User: An asparagine sits amid hydrophobic side chains and arginines on a mostly helical surface of a bacterial glycosyltransferase. That surface is the target for a three-helix minibinder.

Target: MVTKISIITVCYNSASTIRDTLRSVADQTHPHIEHIIVDGGSSDETVSLVQQYRRHSGPLVSEPDRGIYDAMNKGLALASGDVVGFLNSDDAYADTNVLSRVAEVFAMQTVDACYGDLVYVAANNPNRVVRYWRSRPYQPGLCSRGWMPAHPTFYVRRQAYQRYGGFDDSLRIAADFEICLRLLEVQRLRVTYLPGVLVRMRTGGVSNASLRNVVRSNREVAQALRKHGFPAGLPLILGKLASKLAQLRWSLMAPRV

Starting binder: SKKARQAFYGLYLLQYVDDPNDAKRLARVIERVILGKPFTSDFTEEDRLLGEEFKLFFEVYFR

Co-folded model of the target and the binder:
Amino acid sequence: MVTKISIITVCYNSASTIRDTLRSVADQTHPHIEHIIVDGGSSDETVSLVQQYRRHSGPLVSEPDRGIYDAMNKGLALASGDVVGFLNSDDAYADTNVLSRVAEVFAMQTVDACYGDLVYVAANNPNRVVRYWRSRPYQPGLCSRGWMPAHPTFYVRRQAYQRYGGFDDSLRIAADFEICLRLLEVQRLRVTYLPGVLVRMRTGGVSNASLRNVVRSNREVAQALRKHGFPAGLPLILGKLASKLAQLRWSLMAPRV
Amino acid sequence: SKKARQAFYGLYLLQYVDDPNDAKRLARVIERVILGKPFTSDFTEEDRLLGEEFKLFFEVYFR
């Protein structure tokens, strides 16, 4: 009757941030949360902090992995909820009602997925909002033109992952883009936009700072598009530039969170 | 031309780089790859790995 939500948190040497993440899940008012922890073999206090501060029951696995998406797929295999979402070990939910709002969407609407908005917060002060990312209602073809939902806000029925598969872990960086493209535009899941900030995402001092990761990310997006028969190259670049200009206009007019 | 398109894609990637020193480093590596020139001893191992990533990027974008 009440929607069970599985939240998968992947972590590796996350002792400095994971307590905030765990508290944000623990403080959710939604009553049926399975909190799955997939740890990549941390050598710091990460696992002990999970054991001490996690309130909602769920599997805890700690073992080396082949990257973040390998860990996310391990979490998907362990999930037993009706709906699955991901919250990384350095992010937090925006307020205590995020998961109840998600659950209401799946209870009141005939949809397979939903997504919302997020804010970027300063890595050294998670109460300081740096940027507001307001998303938009989905329309077919958006992903192939360079748009994607903010993956930390992307909730999907577990049965859809069972039917259509999890992350393509041959991708190092853009598997989140690939799964959104595949589920929304290839498999045509029924998706709705849930306006409102769901996640506070820490900006890293080195986010996009690795030059190889900048290049690799853009290559992997093109690979995902071509894998699924969509054009890449100039159409993709032009679409991403147009989306970036629209996002800038929204940030100039959007209220602060 | 192919080299002009490669240069345009390089400029597109530079928009993701905030640090001027990183932008200069990226531009130097892109130039070596586009011109087909070997990396000299003043390039680091990370520069060479970056160059290999650019080669893969161009292969995908030009297919």
């Amino acid at each position: 009757m009440v929607t069970k939500i599985s939240i998968i948190t992947v972590c590796y040497n996350s002792a400095s941030t994971i307590r905030d993440t765990l508290r944000s899940v623990a403080d959710q008012t939604h009553p049926h949360i399975e909190h799955i922890i997939v740890d990549g073999g941390s050598s710091d206090e990460t696992v002990s902090l999970v054991q001490q501060y996690r309130r909602h029951s769920g599997p805890l696995v700690s073992e080396p992995d082949r990257g973040i998406y390998d860990a996310m797929n391990k979490g998907l295999a362990l999930a037993s909820g009706d709906v699955v979402g991901f919250l990384n070990s350095d992010d937090a939910y925006a307020d205590t009602n995020v998961l109840s709002r998600v659950a209401e969407v799946f209870a009141m609407q005939t949809v397979d997925a939903c997504y919302g908005d997020l804010v970027y917060v300063a890595a050294n002060n998670p109460n300081r909002v740096v940027r507001y990312w307001r998303s938009r209602p989905y329309q077919p073809g958006l992903c192939s033109r360079g748009w994607m939902p903010a993956h930390p806000t992307f909730y999907v029925r577990r049965q859809a992952y069972q039917r259509y598969g999890g992350f393509d872990d041959s991708l190092r960086i853009a598997a989140d883009f690939e799964i959104c493209l595949r589920l929304l535009e290839v498999q045509r899941l029924r998706v709705t936009y849930l306006p409102g900030v769901l996640v506070r995402m820490r900006t890293g001092g080195v986010s996009n700072a690795s030059l190889r990761n900048v290049v690799r990310s853009n290559r992997e997006v093109a690979q995902a598009l071509r894998k699924h028969g969509f054009p890449a190259g100039l159409p993709l670049i032009l679409g991403k530039l147009a989306s970036k200009l629209a996002q800038l206009r929204w940030s100039l007019m959007a209220p602060r969170v | 031309s192919k080299k002009a398109r490669q240069a345009f894609y390089g400029l597109y990637l530079l928009q993701y780089v905030d640090d001027p020193n990183d932008a200069k480093r990226l531009a130097r590596v892109i130039e070596r790859v586009i011109l087909g020139k070997p990396f000299t001893s003043d390039f680091t191992e990370e520069d060479r790995l970056l160059g290999e990533e650019f080669k893969l990027f161009f292969e995908v974008y030009f297919r």

How do they meet?

Expert: The asparagine is the target's N218. Binder helix 1 lies against it and the target's L234 and I237, helix 2 reaches target L211, and helix 3 follows the target's R212, R216, R219 and R226. All structures and outcomes here are computed, and none is measured.

User: What does Y12→E do in binder helix 1?

Expert: The modelled interaction gets much weaker. Tyrosine hydrogen-bonds to target N218 and rests against I237, whereas with glutamate the binder cannot be placed reliably. Trading a ring for a charge beside a hydrophobic residue is a likely cause. The starting design stays.

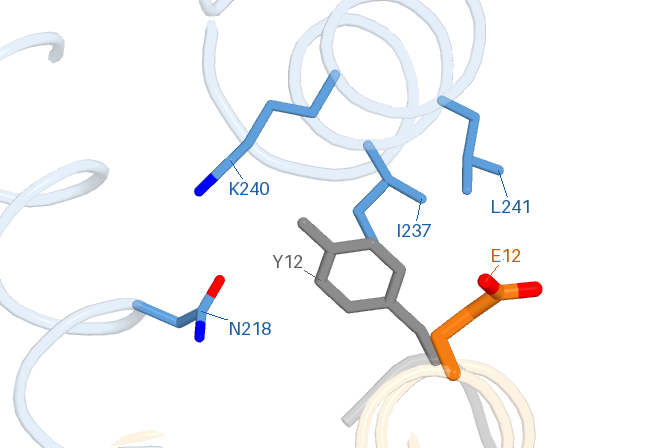
Y12→E is overlaid on the earlier pose near target N218 and I237, with the old side chain gray, the new one orange and target residues blue. Here and below, any dashes link polar atoms that lie close in one sampled model; some don't hold up in repeat predictions, and the text doesn't count them.

User: And F62→S, at the end of helix 3?

Expert: This variant is a far better predicted binder and becomes the best design so far. Neither side chain keeps steady contact with the target. Elsewhere, binder Y9 leaves target L234, binder F54 eases off target V215, and binder R63 nears the like-charged target R226. These changes do not explain the gain.

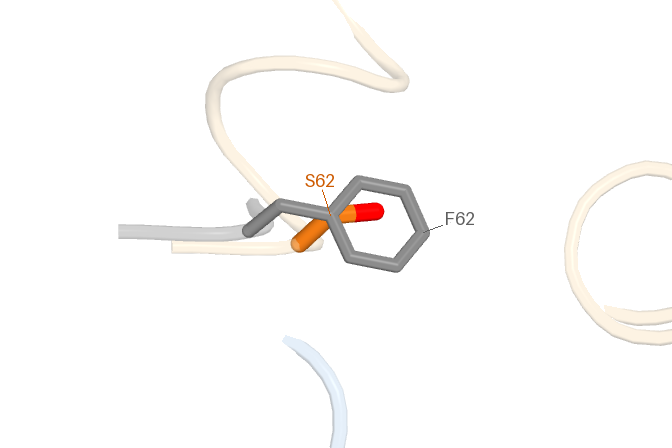
F62→S is shown with no target residue close enough to draw.

User: What about F57→K/Y61→A in the same helix?

Expert: The pair is predicted to be strongly deleterious and is dropped. Binder F57 covers target V215, N218 and R219, while binder Y61 hydrogen-bonds to the N218 backbone and touches target A222, G233 and I237. The variant has no dependable pose. Lost hydrophobic packing is plausible, but neither substitution can be blamed alone.

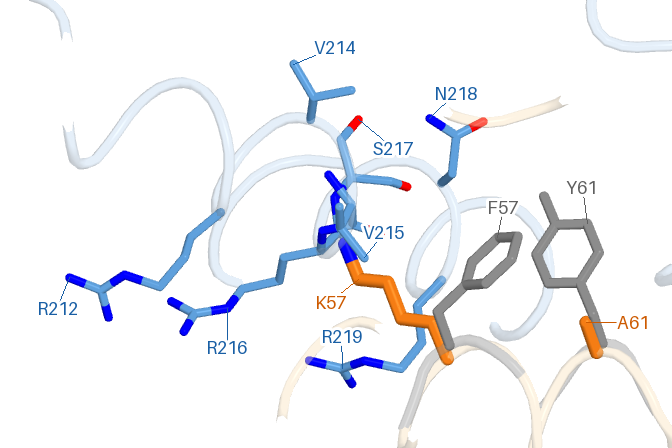
F57→K/Y61→A is overlaid on the earlier pose beside target V215, N218 and R219.

User: How does R5→F fare in helix 1?

Expert: It gives a much poorer predicted binder, so arginine stays. Binder R5 has no steady target contact at this stage, yet with phenylalanine the placement of the binder becomes uncertain. The contacts offer no explanation.

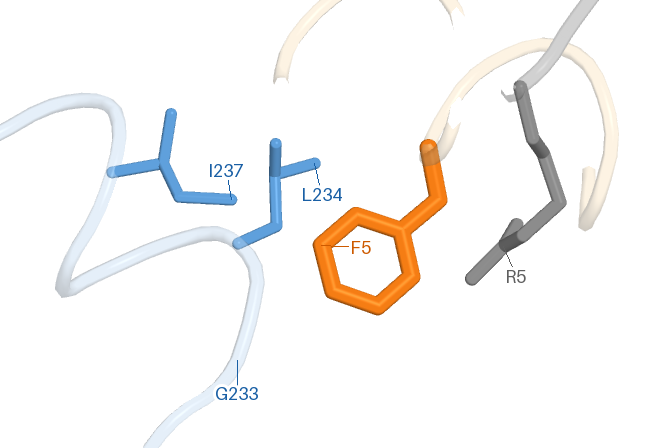
R5→F is shown with target G233, L234 and I237.

User: What happens with Y61→M?

Expert: The modelled interaction gets stronger, and this substitution joins F62→S in the best design so far. Methionine gives up tyrosine's hydrogen bond and packing with target N218, keeps A222, G233 and I237, and adds a backbone hydrogen bond with R226. Binder Y9 also gains target G233, binder Y12 loses its bond to N218, and binder R63 no longer holds its charge near R226. A flexible hydrophobic chain may let the helix end settle more comfortably.

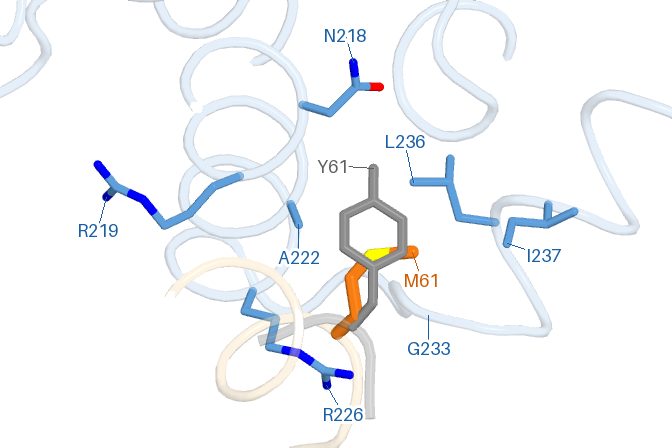
Y61→M is shown among target N218, A222, R226, G233 and I237.

User: And L50→F, in helix 3?

Expert: It is predicted to be highly deleterious, so leucine stays. Phenylalanine keeps leucine's contacts with target L211 and R212 and adds V215. Binder Y12 regains its bond to target N218, while binder Y9 loses target G233. The ring may be too bulky here, changing how the binder sits despite the added contact.

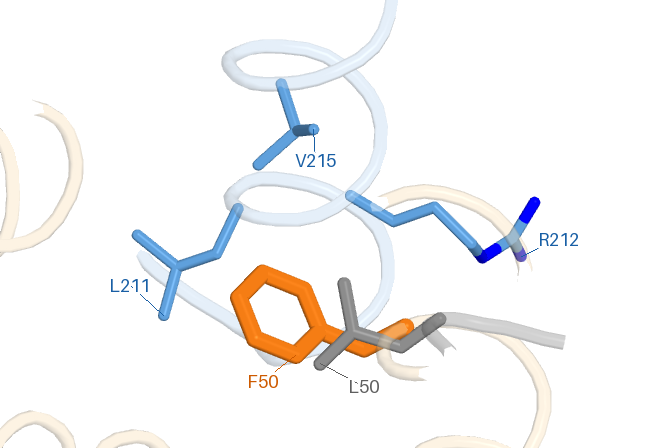
L50→F is shown against target L211, R212 and V215.

User: What comes of F8→I/F54→V, in helices 1 and 3?

Expert: The result is a better predicted binder, and both substitutions are carried forward. Binder I8 touches target L234 and I237, as phenylalanine does. Binder V54 sits against target V215, which F54 only grazes, while binder F57 loses that contact. Smaller branched side chains may fit this surface more snugly, though their separate contributions are unknown.

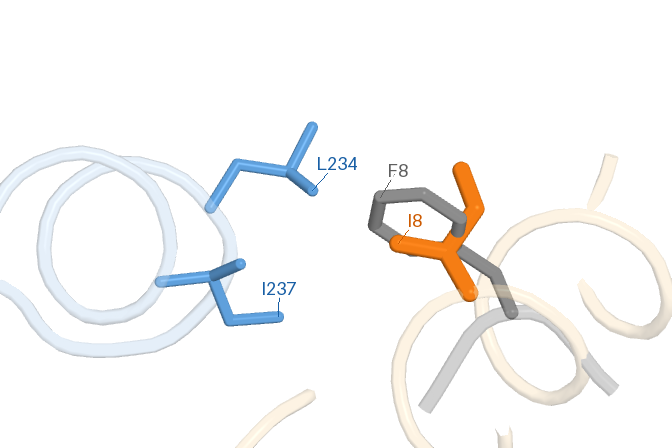
F8→I is shown beside target L234 and I237.

User: How about L56→Q in helix 3?

Expert: That is predicted to be neutral and is not kept. Leucine and glutamine both merely brush target R219, which suggests a peripheral position where polarity matters little.

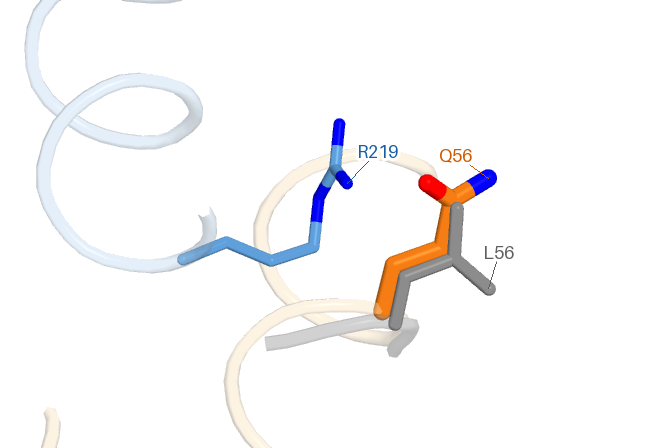
L56→Q is shown near target R219.

User: What does Q15→R/L50→R do?

Expert: The modelled interaction gets far weaker, and neither is kept. In helix 1, binder Q15 skims target K244, whereas R15 presses a like charge against it. Binder R50 retains target L211 but loses R212. The pose shifts: binder Y12 gains target N218 and L241, but binder L13 and Y16 come away from N218, and L13 from V215 too. Repulsion from this positive surface could involve either new arginine or both.

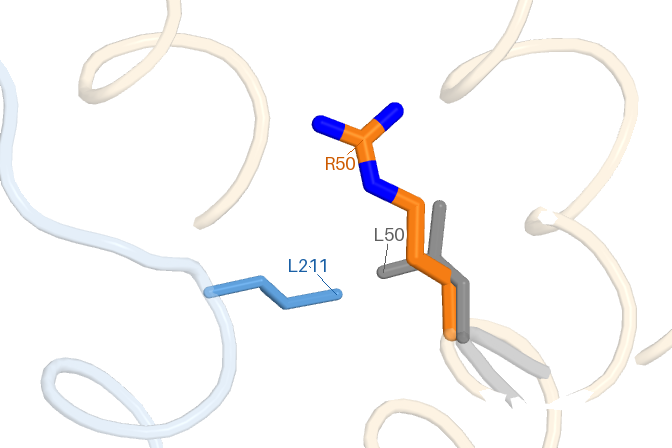
L50→R is shown near target L211, with the old binder overlaid on the new pose.

User: And Y9→L/L13→F, both in helix 1?

Expert: This variant is a far poorer predicted binder and is set aside. Binder Y9 spans target G233, L234 and I237, but leucine reaches only I237. Binder F13 keeps L13's contacts with target V215 and N218. Binder Y16 loses N218, while binder Y12 gains a hydrogen bond to it. Reduced coverage at position 9 or crowding at 13 could be responsible.

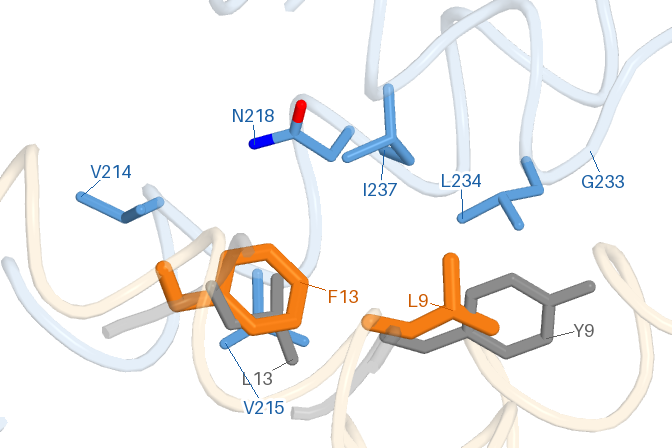
Y9→L/L13→F is shown with target V215, N218, G233, L234 and I237.

User: What is the effect of Y12→H?

Expert: The modelled interaction is about as strong as before, so tyrosine remains. Histidine preserves the packing against target I237 and K240 and adds a hydrogen bond to N218. That bond brings no evident benefit, perhaps because it only replaces bonds to water.

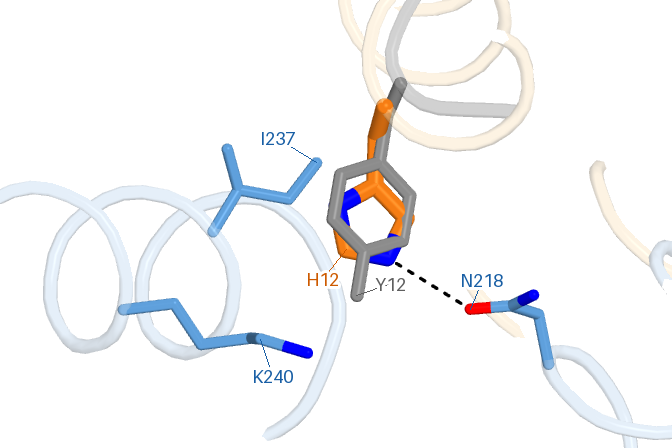
Y12→H is shown with target N218, I237 and K240.

User: How does L50→E compare?

Expert: It is predicted to be neutral, leaving the best design so far unchanged. Like leucine, glutamate lies against target L211 and R212. Binder L26 gains target V215, and binder E53 gains R212. Given the phenylalanine and arginine variants, moderate size may matter more here than hydrophobicity, with the positive surroundings accommodating an acid.

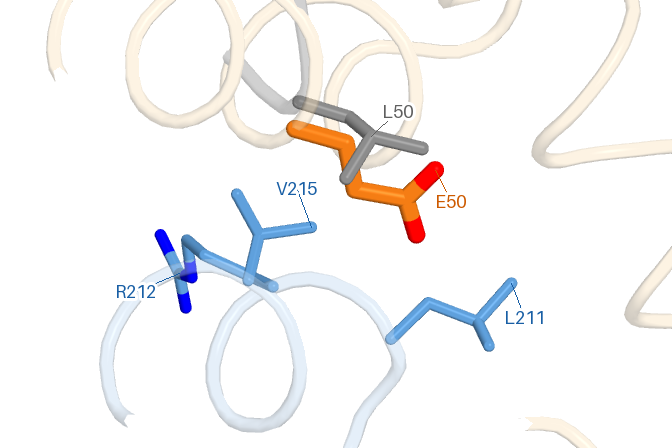
L50→E is shown beside target L211, R212 and V215.

User: What about Y12→F?

Expert: This is neither a better nor a poorer predicted binder, and it is not adopted. Phenylalanine keeps tyrosine's contacts with target I237 and K240, and binder F57 regains target V215. The hydroxyl looks dispensable. With histidine also tolerated and glutamate not, a flat ring seems to be the useful feature.

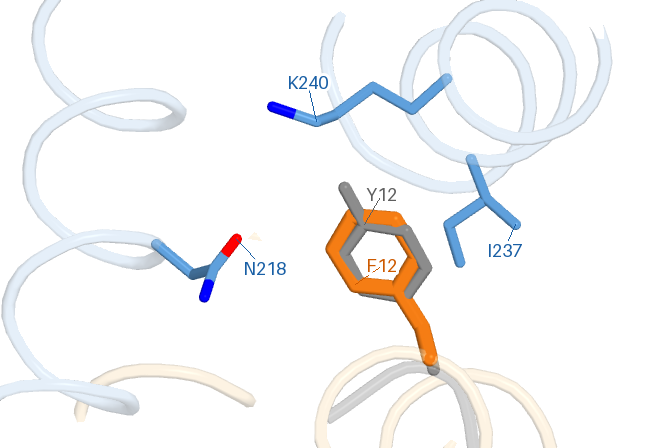
Y12→F is shown near target N218, I237 and K240.

User: And E53→W, in helix 3?

Expert: The substitution is predicted to be severely deleterious, so glutamate stays. Binder E53 forms salt bridges with target R216 and R219 and leans on V215 and R216. With tryptophan, no trustworthy pose emerges. A large neutral ring cannot replace those charge pairs, and its bulk may add to the cost.

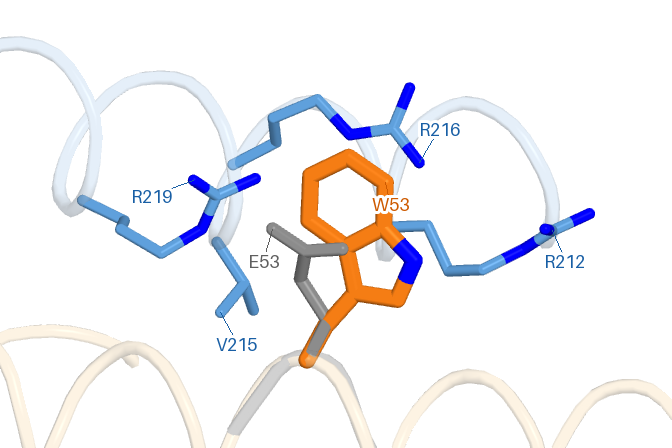
E53→W is overlaid on the earlier pose by target R212, V215, R216 and R219.

User: What does D22→Y do in helix 2?

Expert: The strength of the modelled interaction hardly changes, and aspartate is retained. Aspartate touches target L211, and tyrosine extends that to V206 and S207. The extra contact may be too exposed to contribute much.

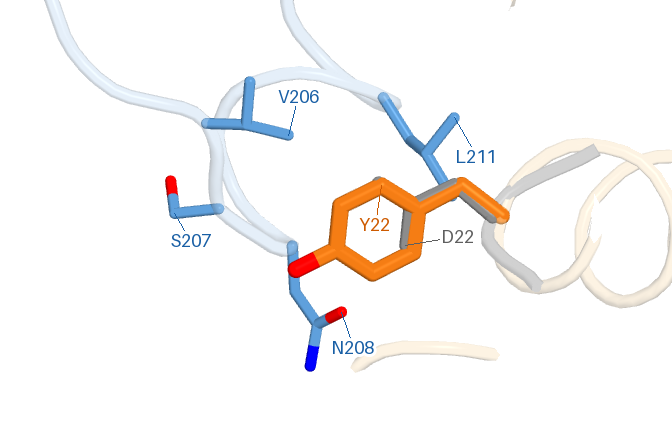
D22→Y is shown with target V206, S207, N208 and L211.

User: How does L49→E fare in helix 3?

Expert: It is predicted to be neutral and is not carried forward. Leucine's packing against target R212 becomes a salt bridge, but binder E46 loses its own bridge to that arginine. The target residue appears simply to exchange partners.

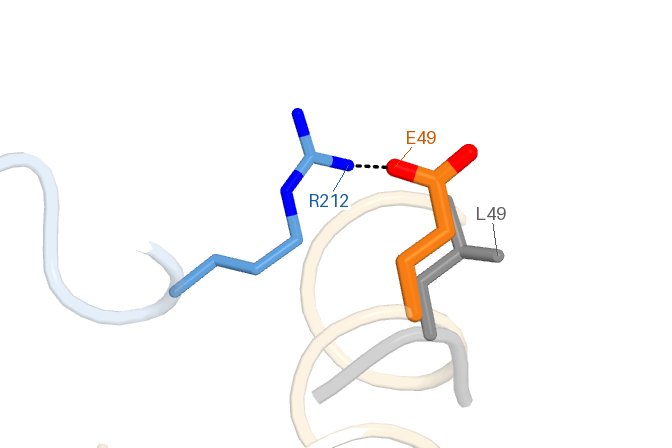
L49→E is shown beside target R212.

User: Which design ranks highest overall?

Expert: The one carrying F8→I/F54→V/Y61→M/F62→S. It is a far better predicted binder than the start, with a confidently modelled interface.

Final binder: SKKARQAIYGLYLLQYVDDPNDAKRLARVIERVILGKPFTSDFTEEDRLLGEEVKLFFEVMSR

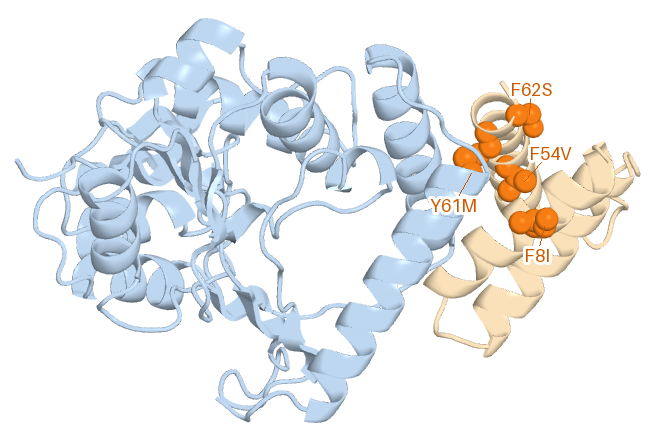
The final complex shows the target in pale blue and the binder in pale orange, with side chains that differ from the start as orange spheres.

User: What does this target want from a binder?

Expert: The predictions favor well-fitted hydrophobic packing alongside acids that meet the target's arginines. In binder helix 1, that means I8 and Y9 over target L234 and I237, a ring at position 12, and L13 and Y16 against target N218. In helix 3, they favor E53 bridging target R216 and R219, an acid near target R212, and medium-sized leucine or glutamate at 50. Hydrophobic V54, F57 and M61 continue the interface, and serine is preferred to phenylalanine at 62, for unclear reasons. The evidence for positions 8, 9, 13, 54 and 57 comes only from paired substitutions, and for 16 from contacts alone.

The predictions argue against large rings at binder positions 50 and 53, glutamate at 12, phenylalanine at 5 and, less certainly, added positive charge facing this already positive target surface.